Q: How can a binder cover exposed leucines, phenylalanines and a proline while also accommodating the asparagine and arginine beside them? That is the problem at this site on the arginine repressor of Candidatus Planktophila sp.

The target: MEASGNLAVVKTPPGAAQLLAGNLDRAMKSGKLNSAIGTIAGDDTVLVVAKSSSGGPSLAKEITKFFGGK

The starting 82-residue minibinder: SNLSPEQALAFVARKAKNARTISEIREAIRVTISIAREVTAKFDRIEAEQGASEANADRDLDVESAFNAILMDLNSRLKALQ

Predicted starting complex, target first:
Amino acid sequence: MEASGNLAVVKTPPGAAQLLAGNLDRAMKSGKLNSAIGTIAGDDTVLVVAKSSSGGPSLAKEITKFFGGK
Amino acid sequence: SNLSPEQALAFVARKAKNARTISEIREAIRVTISIAREVTAKFDRIEAEQGASEANADRDLDVESAFNAILMDLNSRLKALQ
């Protein structure tokens, strides 16, 4: 998982990007991911847009924690 | 499938836990994607038929997040072997 500026970039297995993006969109709507404003899914990549112009790196960490990463 | 979302999650978690080779991990990923799509479709259908519920939304989110956590872990393990 990488970040640049206001973007977090999440790599997924091929075909899983829409599942991940949908889950993150639901988390945003439920107030569980408040640092993000939206997602764009390809096939193996999800771009997550941070509210803050420099918020990409912290958003990437927040997403990792959201999936129970250690 | 007649499995509850929780039973489906337990099945893919066990399959992911038992997968060791690249081939087994790839299969576990494929199976998890397929089942997660089915479960998400069931959640969407129930919401469309019965309307939104805050309690259901929280439970559905937890289940979906658990599926995606399994996928991200499997993907990470696959990259480590390649």
């Amino acid at each position: 998982m990488e970040a640049s500026g206001n973007l977090a970039v999440v790599k997924t297995p091929p075909g899983a990007a829409q599942l991940l993006a949908g889950n993150l969109d639901r988390a945003m709507k439920s107030g569980k991911l408040n640092s993000a404003i939206g997602t764009i899914a390809g096939d193996d990549t999800v771009l997550v847009v941070a509210k803050s112009s420099s918020g990409g790196p912290s958003l990437a960490k927040e997403i990792t924690k959201f999936f129970g990463g250690k | 499938s007649n499995l509850s979302p929780e039973q489906a999650l337990a099945f893919v978690a066990r399959k992911a836990k038992n997968a060791r080779t690249i081939s087994e991990i790839r299969e576990a990923i494929r199976v998890t994607i397929s089942i997660a799509r089915e479960v998400t479709a069931k959640f969407d259908r129930i919401e469309a038929e019965q309307g939104a519920s805050e309690a259901n939304a929280d439970r559905d989110l937890d289940v979906e997040s658990a599926f995606n956590a399994i996928l991200m872990d499997l993907n990470s393990r696959l990259k480590a072997l390649q």

A: All structures and binding effects here are computed, not measured. Each variant is compared with the baseline, the best design so far.

Q: Suppose Ser65Gly is introduced into the binder's third helix. What happens to binding?

A: Probably little changes, so the baseline stays. Glycine loses serine's hydrogen bond to target Asn23 and its contact with target Phe66. Binder Met72 settles against target Phe67, which may compensate.

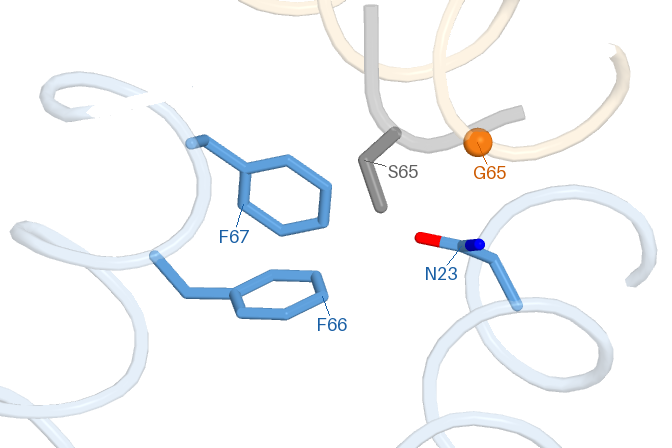
Ser65Gly, with the old residue gray, the new one orange, and target Asn23, Phe66 and Phe67 blue. The close-ups each come from a single predicted structure, whose polar contacts are dashed; a bond that most other predictions lack is treated as absent in the text.

Q: What is the impact of Leu61Met/Asn68Met, on the same helix?

A: Predicted binding is essentially unaffected, and neither swap is kept. Position 61 loses target Phe66, while position 68 trades its hydrogen bond to target Asn23 for nonpolar contact with target Leu19.

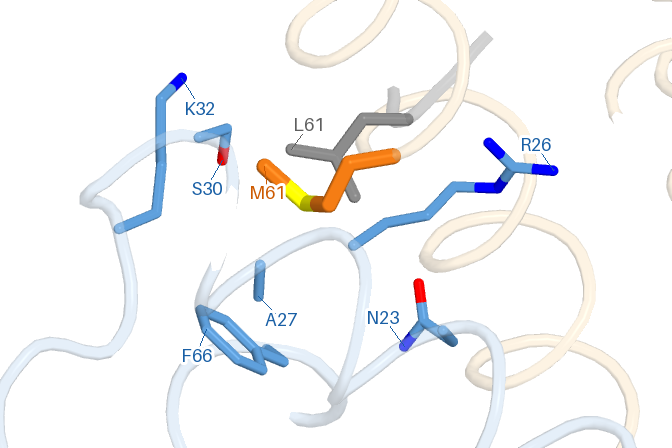
Leu61Met beside target Arg26, Ala27, Lys32 and Phe66.

Q: Does Lys79Leu, late in helix 3, make a better binder?

A: No, it is predicted to be no different, and lysine stays. Lysine only grazes target Lys11, and leucine finds no lasting partner.

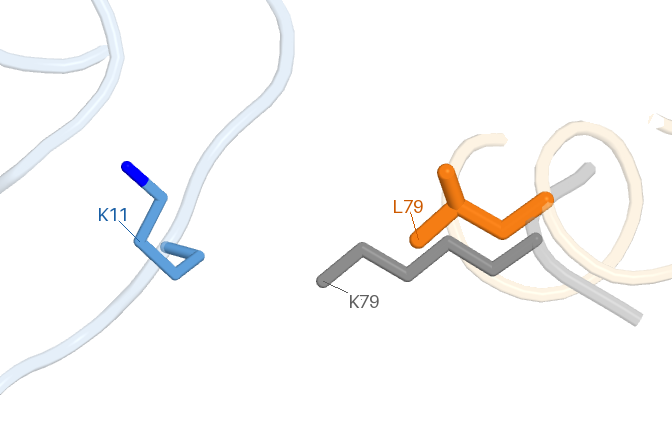
Lys79Leu near target Lys11.

Q: Is Glu64Asn/Asn68Arg/Asn75Tyr likely to hurt the interaction?

A: Yes, it likely hurts badly. These helix 3 positions originally meet target Arg26, Asn23 and Pro13. The variant cannot be placed reliably, so contacts cannot show which swap is responsible.

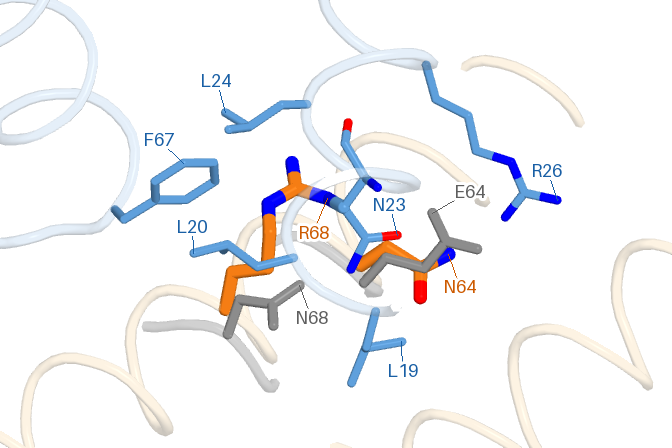
Asn68Arg and Glu64Asn with target Leu20, Asn23, Arg26 and Phe67.

Q: If Arg37Asp/Glu64Lys/Asn68Asp is the only difference from the baseline, does binding remain the same?

A: No, it is predicted to fall sharply. In binder helix 2, Asp37 loses arginine's hydrogen bond to the backbone of target Gly15. Binder Lys64 replaces a salt bridge to target Arg26 with a like charge. Binder Asp68 keeps its hydrogen bond but puts a charge against target Leu20 and Phe67, plausibly a further cost.

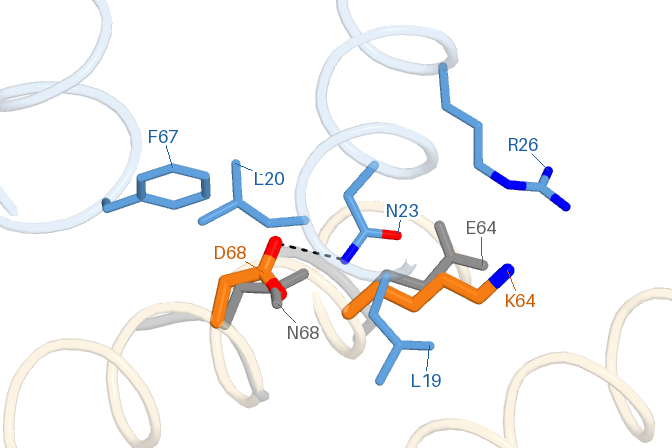
Asn68Asp and Glu64Lys with target Leu20, Asn23, Arg26 and Phe67.

Q: Does Ile33Tyr/Glu64Thr/Met72Gln outperform the baseline?

A: No, it underperforms greatly in the predictions. In binder helix 2, Tyr33 still covers target Ala16 and Leu19, and in helix 3 Gln72 remains peripheral. The salt bridge to target Arg26 passes from binder position 64 to Asp60, while binder Arg37 and Asn68 lose their hydrogen bonds, suggesting a disturbed fit.

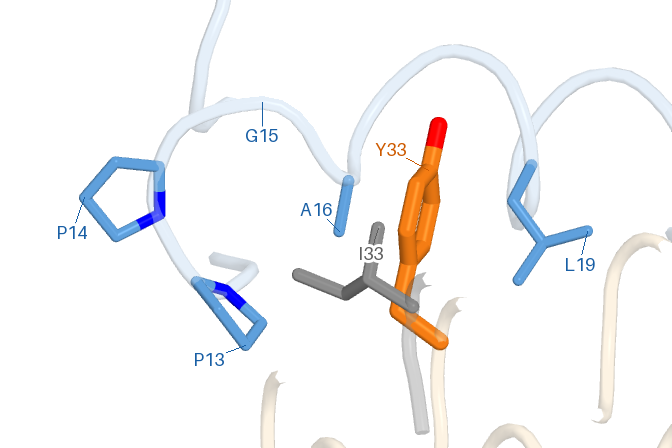
Ile33Tyr beside target Gly15, Ala16 and Leu19.

Q: Suppose Ile29Pro/Asp58Asn/Asn75His goes in. What happens?

A: Binding probably weakens, though the contacts hardly explain why. Binder Pro29 still meets target Pro13, position 58 still brushes target Lys32, and binder His75 adds target Thr12. Proline lacks a backbone hydrogen bond donor and may unsettle helix 2.

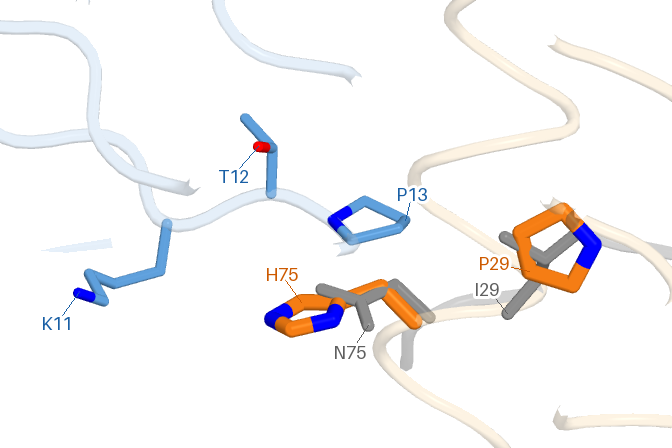
Asn75His and Ile29Pro near target Thr12 and Pro13.

Q: How does Asn68Glu/Leu71Phe, in helix 3, affect binding strength?

A: Predicted strength drops steeply, and no trustworthy bound arrangement emerges. Charge beside target Leu20 could be costly, as could a bulky ring where leucine skims target Pro13, Ala16 and Leu19, but both are conjectures.

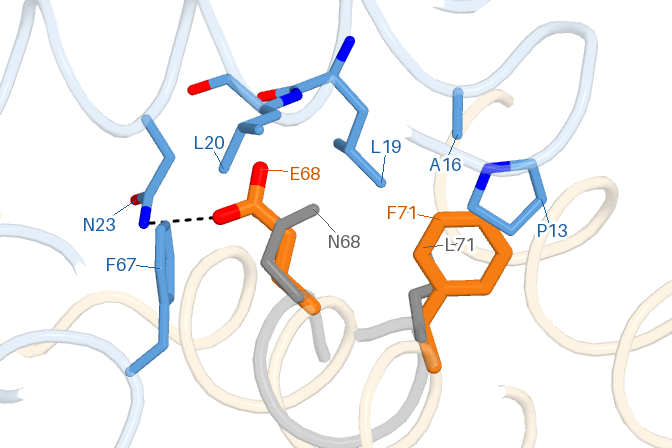
Asn68Glu and Leu71Phe with target Pro13, Ala16, Leu19, Leu20 and Asn23.

Q: Does Ile29Trp/Lys79Tyr make a better binder?

A: No, a far worse one is predicted, with its placement uncertain. Since position 79 tolerates leucine, suspicion falls on the large tryptophan replacing isoleucine against target Pro13, though neither swap is isolated.

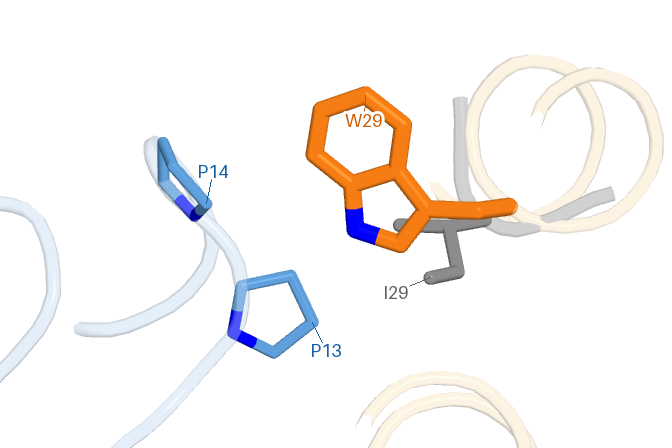
Ile29Trp near target Pro13 and Pro14.

Q: Is Ala69Leu, in helix 3, likely to hurt?

A: No, binding probably stays the same, and alanine is retained. Both residues rest on target Phe67. With leucine, binder Ser65 reaches that ring too, but binder Asn68 loses its hydrogen bond to target Asn23, so gains and losses may cancel.

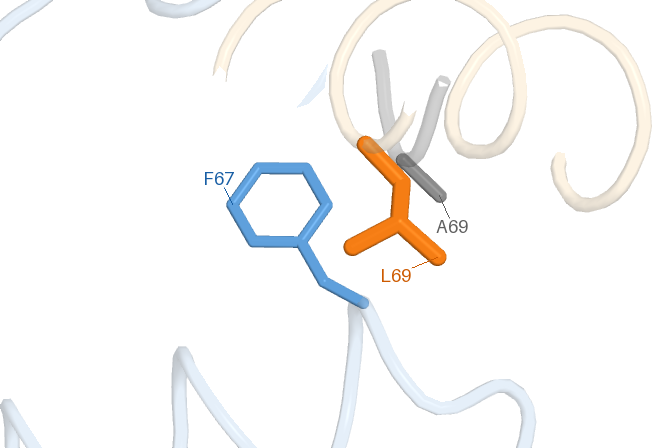
Ala69Leu beside target Phe67.

Q: With Arg37His/Ser65Thr as the only difference, does binding remain the same?

A: No, it is predicted to rise greatly, and this becomes the baseline. Binder Thr65 keeps the hydrogen bond to target Asn23 and touches target Phe67 as well as Phe66. Its hydroxyl and added methyl plausibly suit this mixed patch. Binder His37 stays on target Leu19 but loses the bond to target Gly15. Neither swap can be credited alone.

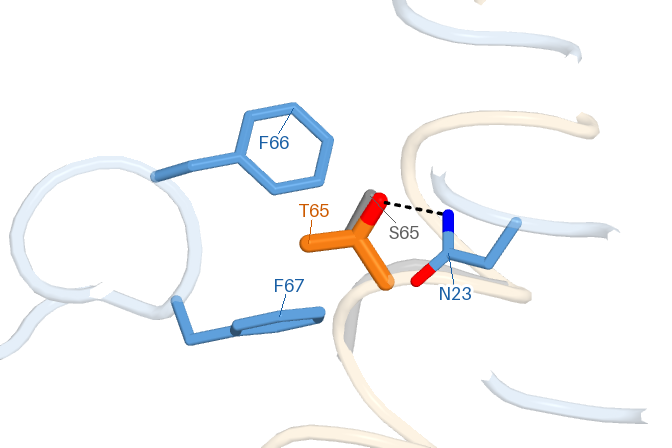
Ser65Thr with target Asn23, Phe66 and Phe67.

Q: Does Leu61Thr/Glu64Arg outperform this baseline?

A: No, it is expected to underperform. The shorter threonine gives up leucine's packing against target Arg26, Ala27 and Lys32. Binder Arg64 brings positive charge near that arginine, whose new salt bridges to binder Glu47 and Asp60 apparently fail to compensate.

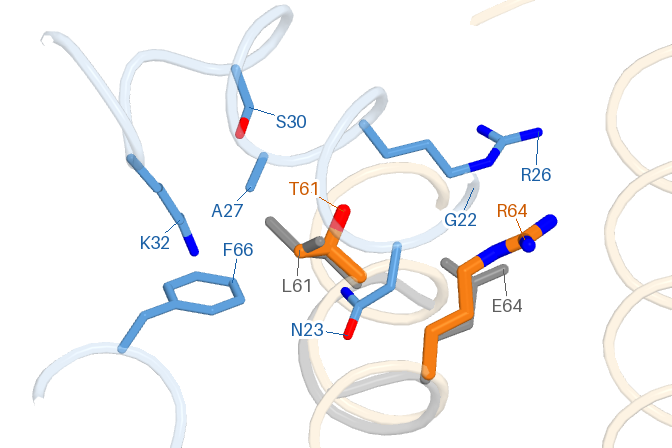
Leu61Thr and Glu64Arg with target Asn23, Arg26, Ala27 and Lys32.

Q: Suppose Met72Leu is introduced. What happens to binding?

A: It likely improves, and the swap is carried forward. Leucine keeps methionine's contact with target Phe67 and adds target Leu20, so its branched shape seems to fit this hydrophobic patch better. Binder Asn75 also gains target Thr12, while binder Asp44 loses its salt bridge to target Arg26.

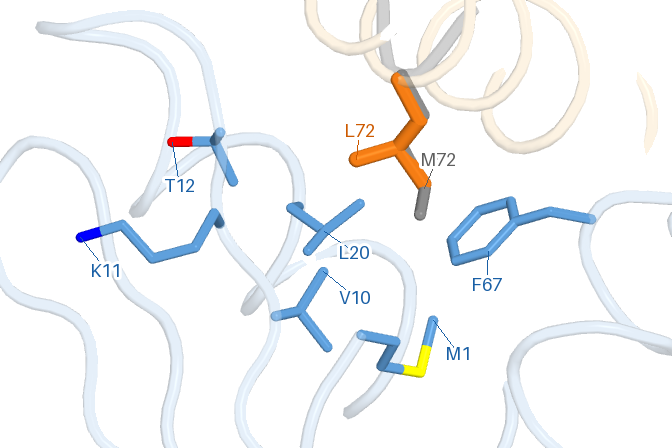
Met72Leu beside target Leu20 and Phe67.

Q: What is the impact of Thr40Val/Asp60Arg/Glu64Gln, spanning helices 2 and 3?

A: Predicted binding increases, so all three join the baseline. The contacts explain this poorly. Binder Val40 only grazes target Leu19, binder Gln64 gives up the salt bridge to target Arg26, and binder Arg60 lies against that arginine despite their like charges. Compensation may come from binder Glu47, which now pairs with it, and binder Leu61, which regains target Lys32.

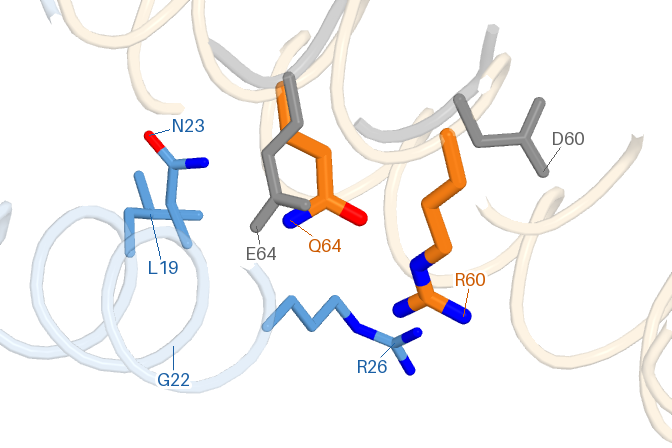
Glu64Gln and Asp60Arg near target Asn23 and Arg26.

Q: Does Leu61Glu/Leu71Ser make a better binder?

A: No, a much worse one is predicted, with no dependable pose. In the baseline, binder Leu61 lies against target Arg26, Ala27 and Lys32, and binder Leu71 against target Pro13. Making both polar plausibly removes support at both ends of the site.

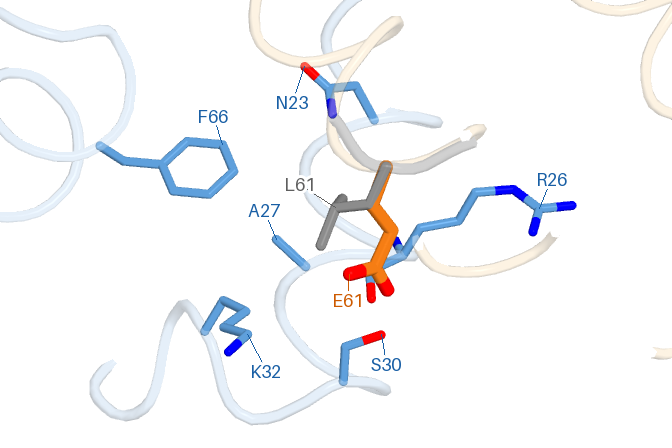
Leu61Glu, with the variant overlaid on the earlier design's pose, near target Arg26, Ala27 and Lys32.

Q: Is Ile29Phe/Ala69Val/Leu72Ile likely to hurt the interaction?

A: Yes, probably severely, so the baseline stands. Binder Phe29 and Val69 keep their partners, but binder Ile72 misses target Leu20. Binder Leu71 and Asn75 also lose target Pro13 and Thr12, respectively. All three swaps stay hydrophobic, which suggests that shape matters.

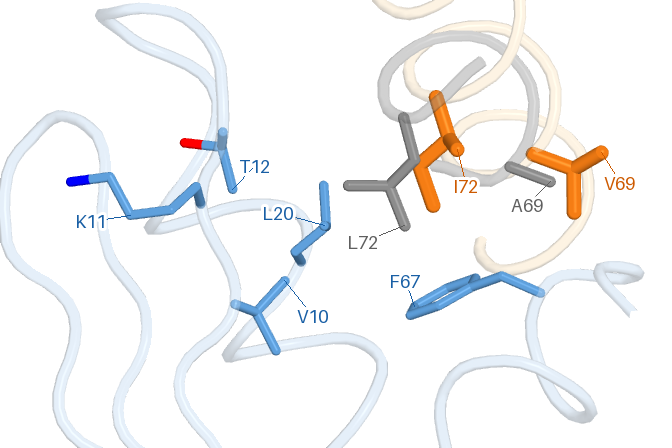
Leu72Ile and Ala69Val with target Thr12, Leu20 and Phe67.

Q: Which design ranks highest overall?

A: The one carrying Arg37His/Thr40Val/Asp60Arg/Glu64Gln/Ser65Thr/Met72Leu. It is predicted to bind far better than the start, with a confidently modelled interface.

Its sequence: SNLSPEQALAFVARKAKNARTISEIREAIRVTISIAHEVVAKFDRIEAEQGASEANADRRLDVQTAFNAILLDLNSRLKALQ

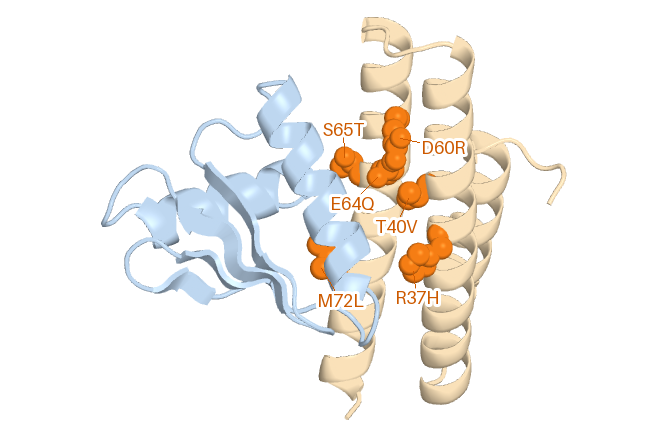
The final complex, with the target pale blue, the binder pale orange, and side chains that differ from the start as orange spheres.

Q: What does this target want from a binder?

A: The predictions favor closely fitted nonpolar side chains. From binder helix 2, Ile29 and Ile33 cover target Pro13 and Ala16, while binder Ala36 and His37 meet target Leu19. On helix 3, leucine suits position 61 beside target Ala27, position 71 on target Pro13, and position 72 across target Leu20 and Phe67, the only gain traced to a single swap.

Around target Asn23, they favor small, neutral residues that both hydrogen-bond and pack, like binder Thr65 and Asn68. Target Arg26 has an acidic partner in every baseline, but that partner need not sit at position 64.

They disfavor variants with charge at binder position 68, positive charge at 64, polar residues at 61, or proline or aromatic rings at 29, although each of these warnings rests on combined swaps.